Student: The target is a helix-turn-helix protein from Bradyrhizobium: MRYNSNMNSSQCRAARALLKWSQTQLAESSGVALSTVAEFEIGKREPRSDNLTAMMSSLEGAGIIFENDSKYVGVKLKIKRGK

The starting design is a 67-residue minibinder: MDPDEEYLSVFFENGGSPLRIFVRLGDREIPQAELARIYREAGVPPDEMDLAQLERIIRAVLRRLLS

A model of the two together, with the target as the first chain:
């Protein structure tokens, strides 16, 4: 986990897509209101740092690794063929 | 790591507009020409991707790569 980089909305959408999670599943897993997840992902508002941390921790607990550098940001997930 | 397991990576150019994605499976980068075909099949011009389409595109990529 990278403490000095915040997850952006693109990373959040990509992470959920990799996990096959709905916004509702992320909200429930992180303890964050569904509206907060939805508004973040459309770029309407930035969540408070506590909410953002909870969302990131939930995704990481499901296996997401966040990657950031000066030119690229991204997510990755360990996958298993045949599932 | 189990030989049946590998990382699927999705990453974006930081600060880029329009949003452009790159996909890696293990240490292979998926060619941009192949991604462009996936975009077209999903009805998304490569130079006009936005956040609303991103989830759809990633699911299409996953389906193509993992099927």

How does it sit?

Tutor: The structures and binding outcomes here are all predictions, with no measurements behind them. The binder's first strand pairs with the target's strand from V73 to I79 through backbone hydrogen bonds. Its second helix lies against target S10, R13, A14, A17 and L18. Each trial is compared with the parent sequence, the best design so far.

Student: What does L8M do?

Tutor: Predicted affinity is essentially unchanged, so the parent sequence stays. On the first strand, methionine contacts target L18 and I79 as leucine does, and keeps the backbone bond to L77.

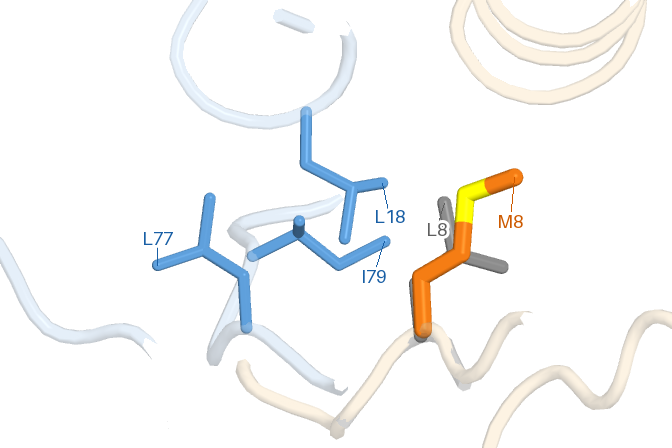
L8M near target L18, L77 and I79, with the old side chain gray, the new one orange and target residues blue. Here and below, any dashes link polar atoms that lie close in one sampled model; some don't hold up in repeat predictions, and the text doesn't count them.

Student: And M1E/R28L/L51K?

Tutor: Predicted affinity decreases, and the set is dropped. Binder position 1 has no steady contact either way, and R28L removes a like charge near target R81. On the helix, L51K gives up contact with target S10 and R13; the binder shifts, and its E55 loses a salt bridge to target R16. Lysine may be unwelcome beside arginine, though no substitution is isolated.

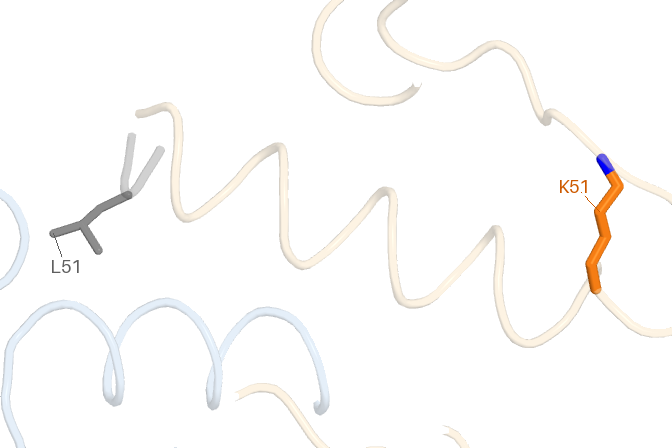
L51K, with the old binder overlaid on the new pose.

Student: What about L19Y/L62E/L65W?

Tutor: It is predicted to bind about as tightly, and is not kept. Binder position 19 loses only a glancing contact. Along the helix, L62E trades packing against target L18 for a brush with K20, while the new tryptophan just grazes target R81.

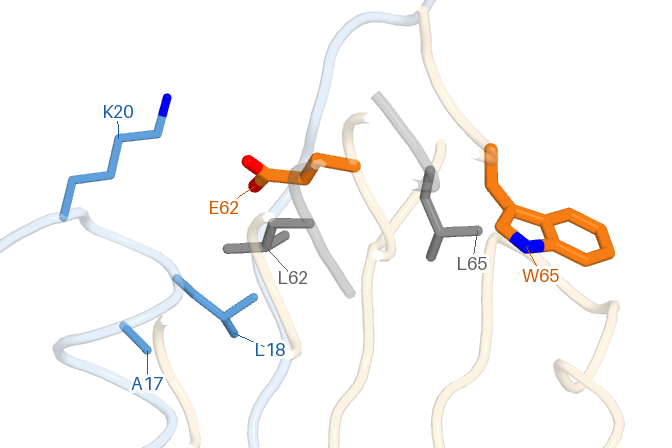
L62E and L65W, with target A17, L18 and K20.

Student: How does E5D/E6L/R59A fare?

Tutor: Predicted affinity holds level, so nothing carries forward. Binder D5 retains the salt bridge to target K78. E6L exchanges a salt bridge with target R81 for packing against I79, and R59A removes a positive charge near target R16. Gains and losses may cancel.

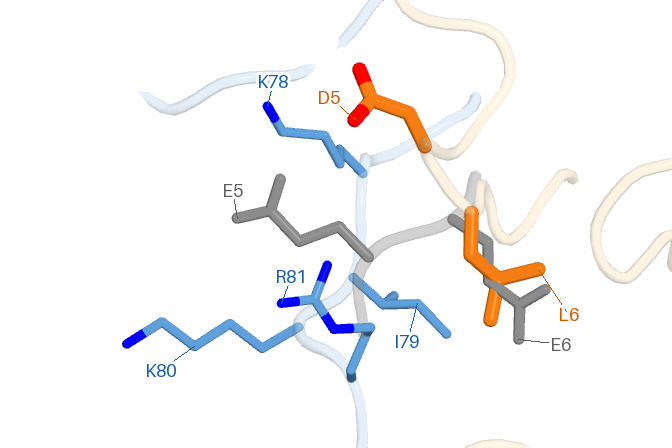
E6L and E5D beside target K78 through R81.

Student: What happens with F12Y/F22N/L25P?

Tutor: Predicted affinity decreases sharply, and the parent sequence stands. Binder F12 originally rests against target S10, A14 and V73, and binder F22 against target Y72. The variant cannot be placed reliably, so there are no new contacts to interpret. The added hydroxyl may fit poorly, or asparagine and proline may disrupt the binder's second strand.

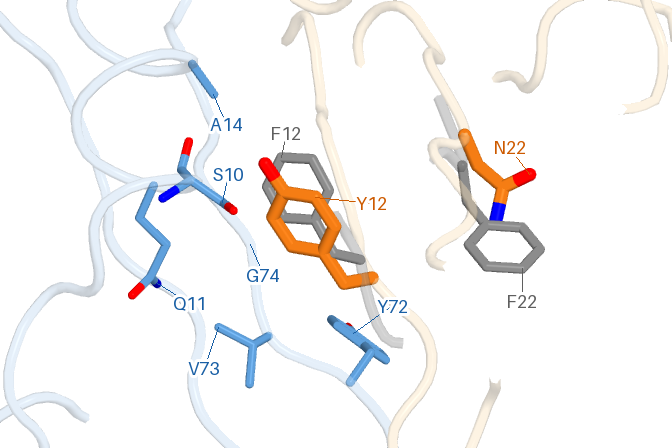
F12Y and F22N, with target S10, A14, Y72 and V73.

Student: And Y7F/L8V/N14E?

Tutor: There is no appreciable change in predicted affinity, and none is retained. Binder F7 still covers target I65, K76, L77 and K78, suggesting the hydroxyl is dispensable. Valine still reaches target L18 and I79. In the loop, N14E loses a backbone bond to target K71.

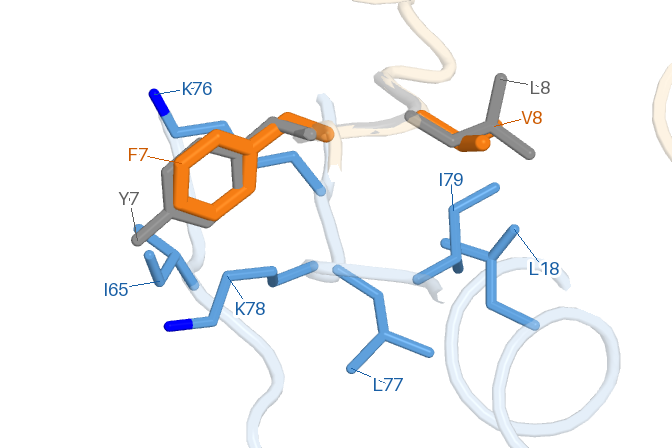
Y7F and L8V against target L18, I65 and K76 through I79.

Student: What does L54M do?

Tutor: Predicted binding is much the same, so leucine stays. This helix side chain swaps its contact from target S10 to R13.

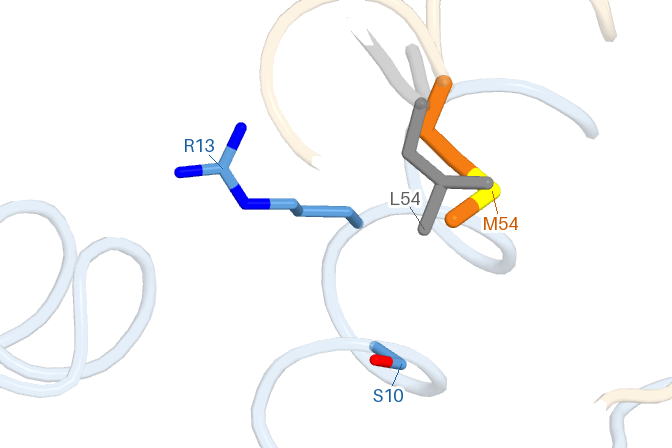
L54M near target S10 and R13.

Student: How about Y7E/I58L/L62N?

Tutor: This variant is predicted to bind more weakly and is discarded. Y7E replaces broad aromatic packing with a salt bridge to target K76. I58L moves its contact from target A14 and A17 to L18, which L62N lets go. Losing the ring is a plausible cause, but the helix substitutions could contribute.

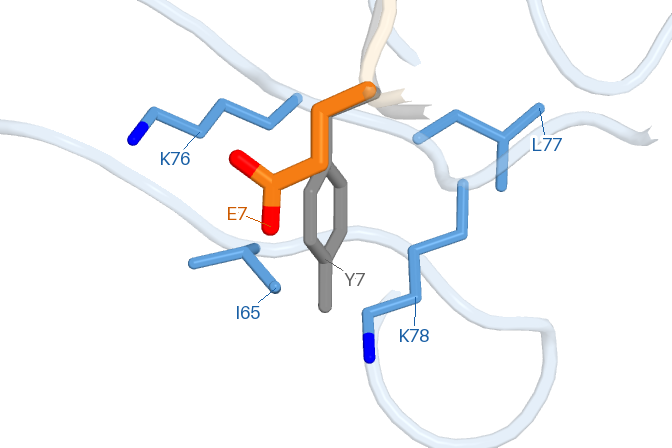
Y7E beside target I65, K76, L77 and K78.

Student: And E5D/A52L/L66V?

Tutor: Predicted affinity hardly moves, leaving the parent sequence in place. E5D switches its salt bridge from target K78 to K80. On the helix, position 52 still only skims target R13, and the smaller valine still meets target I79.

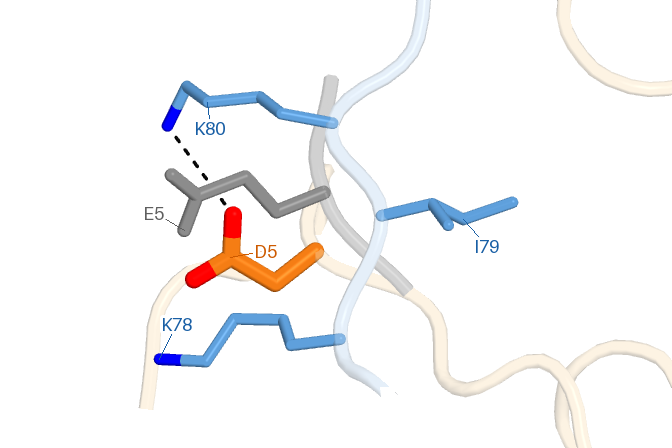
E5D with target K78, I79 and K80.

Student: What comes of L51M?

Tutor: It is predicted to bind comparably, and is not adopted. Methionine preserves the packing against target S10 and R13 and the backbone's hydrogen bond to R13. Lysine loses these in the earlier trial, suggesting that a nonpolar chain suits this spot.

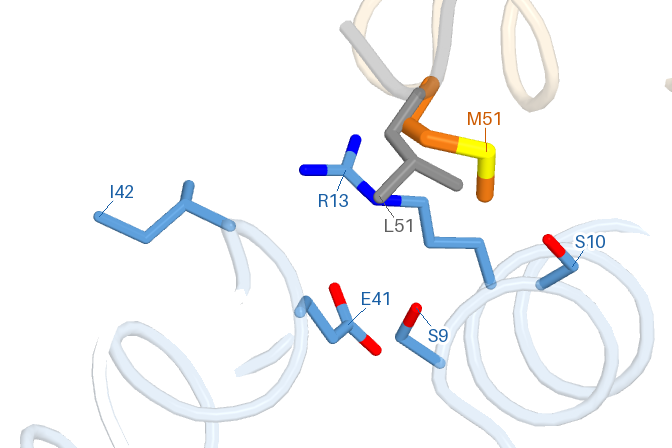
L51M among target S9, S10, R13, E41 and I42.

Student: What about R59E/L62E/L66F?

Tutor: Predicted affinity stays level, so these helix substitutions are left behind. R59E removes the like charge near target R16, L62E leaves target L18 for a salt bridge with K20, and L66F reaches target R81 as well as I79. Better charge matching brings no evident net gain.

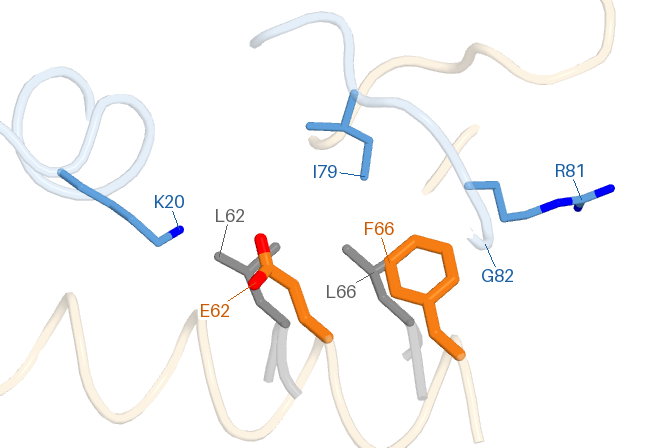
L66F and L62E near target K20, I79 and R81, with the old binder overlaid on the new pose.

Student: And F12I?

Tutor: Predicted affinity increases, making this the new parent sequence. Isoleucine keeps the packing against target S10 and V73 and the backbone bond to V73, but loses A14. Nearby, binder N14 gains a hydrogen bond to the backbone of target S70, and the helix gains contacts with target S9 and A17. A smaller, beta-branched residue suits a strand and may let its surroundings settle closer.

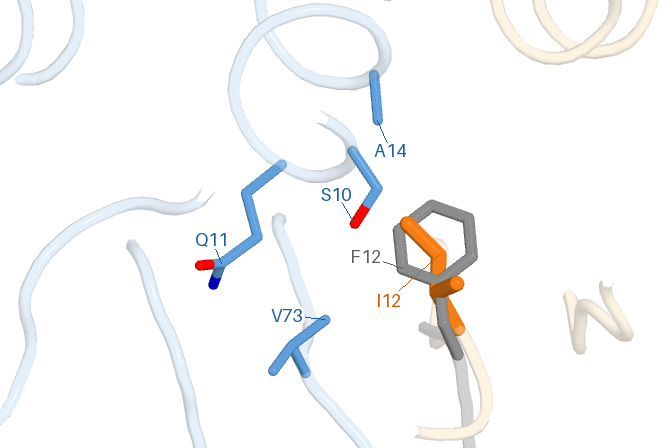
F12I beside target S10, Q11, A14 and V73.

Student: How does D4E/I12D/A52R fare?

Tutor: It is predicted to bind far more weakly, and is rejected. D4E loses a backbone bond to target R81, while A52R stays at the fringe of target R13. I12D hydrogen-bonds to target S10 but stops packing against V73, and binder N14 loses its bonds to target D69 and S70. A charge at this nonpolar contact is probably costly, although its effect is not isolated.

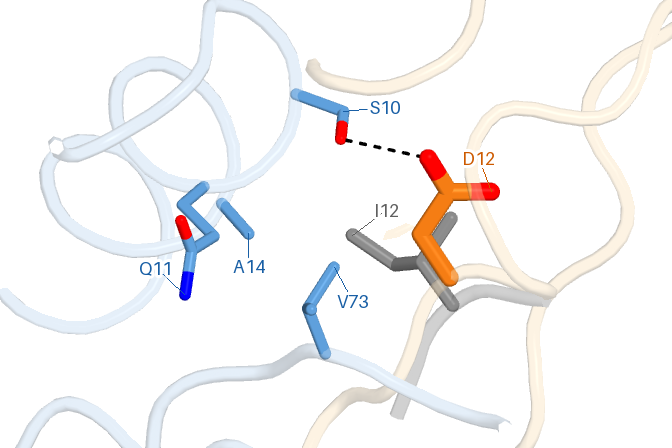
I12D beside target S10, Q11, A14 and V73.

Student: What does N14P do?

Tutor: Predicted affinity is about the same, and asparagine stays. Proline gives up the loop's hydrogen bonds to target D69, S70 and K71, leaving only light contact. The contacts do not explain why this costs so little.

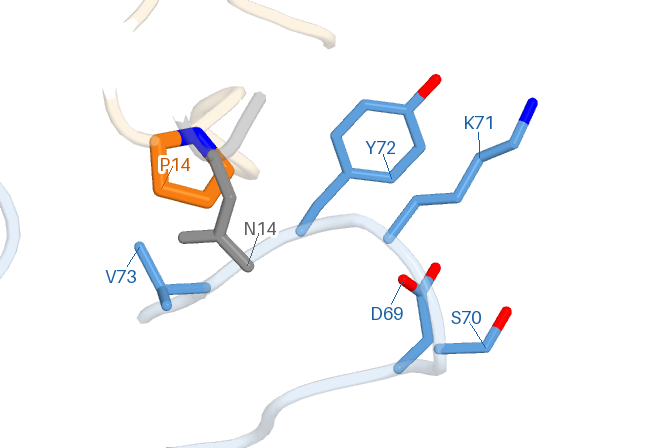
N14P near target D69 through V73.

Student: And E6D?

Tutor: Predicted binding holds steady, so the parent sequence does too. The shorter acid still forms the salt bridge with target R81 and the backbone bond to I79.

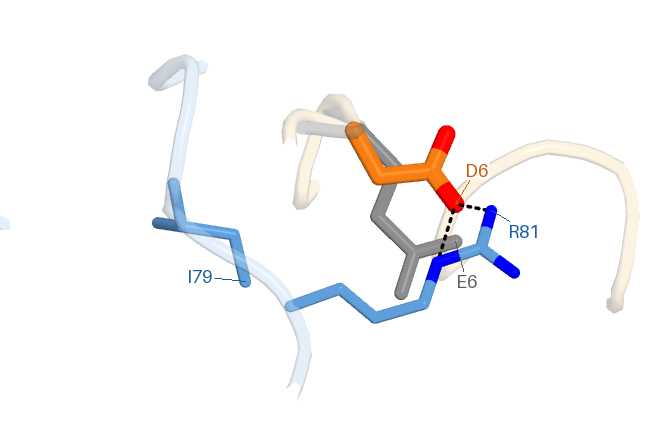
E6D with target I79 and R81.

Student: What about N14R/F22I/E55D?

Tutor: Predicted affinity shows no real change, and the set is not kept. Arginine lies along target S70 through V73, retaining the bonds to D69 and K71 but not S70. Binder I22 still meets target Y72. E55D keeps the salt bridge to target R16 without the like-charge approach to E41.

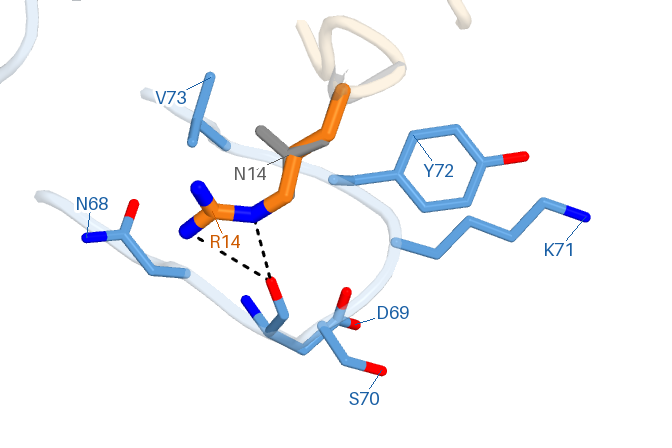
N14R alongside target N68 through V73.

Student: And N14R/A52P/I58V?

Tutor: This variant is predicted to bind more tightly and becomes the parent sequence. Arginine again spreads along target S70 through V73, and valine keeps isoleucine's contacts with target A14, A17 and L18. Target R13 loses its bond to the backbone of binder L51, but gains packing from binder P52 and a salt bridge from binder E55. Since N14R brings no gain in the previous combination, this rearrangement may matter, but no substitution can be credited alone.

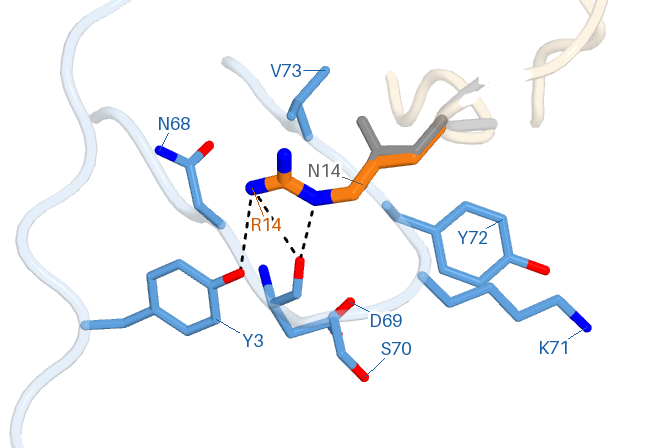
N14R with target Y3 and N68 through V73.

Student: Which design is best overall?

Tutor: The one carrying F12I/N14R/A52P/I58V, predicted to bind far more tightly than the start, with a confidently modelled interface: MDPDEEYLSVFIERGGSPLRIFVRLGDREIPQAELARIYREAGVPPDEMDLPQLERIVRAVLRRLLS

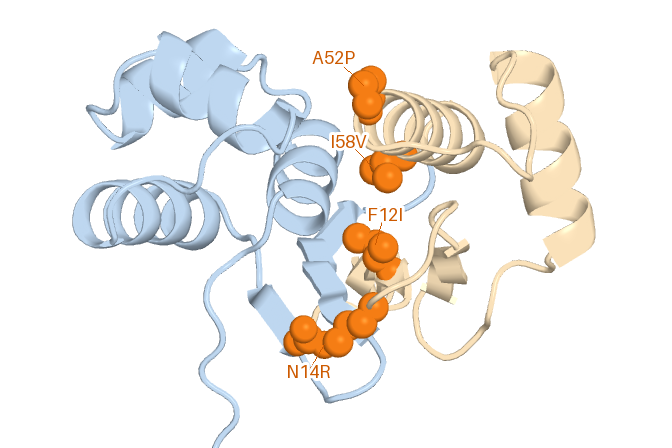
The final complex, with the target pale blue, the binder pale orange and side chains that differ from the start as orange spheres.

Student: What does this target want from a binder?

Tutor: The predictions favor a paired strand with an aromatic ring at binder position 7, a nonpolar residue at 8 and isoleucine at 12, the only substitution shown to help alone. Acids at 5 and 6 complement the target's basic residues, though leucine is tolerated at 6, and position 14 accepts varied side chains.

On the binder's helix, they favor nonpolar residues at 51 and 58 and an acid at 55 facing target R13 and R16, possibly helped by proline at binder position 52. They argue against charges at binder positions 7, 12 and 51, and against combining tyrosine at 12 with likely strand breakers at 22 and 25, though these warnings all come from trials with several substitutions.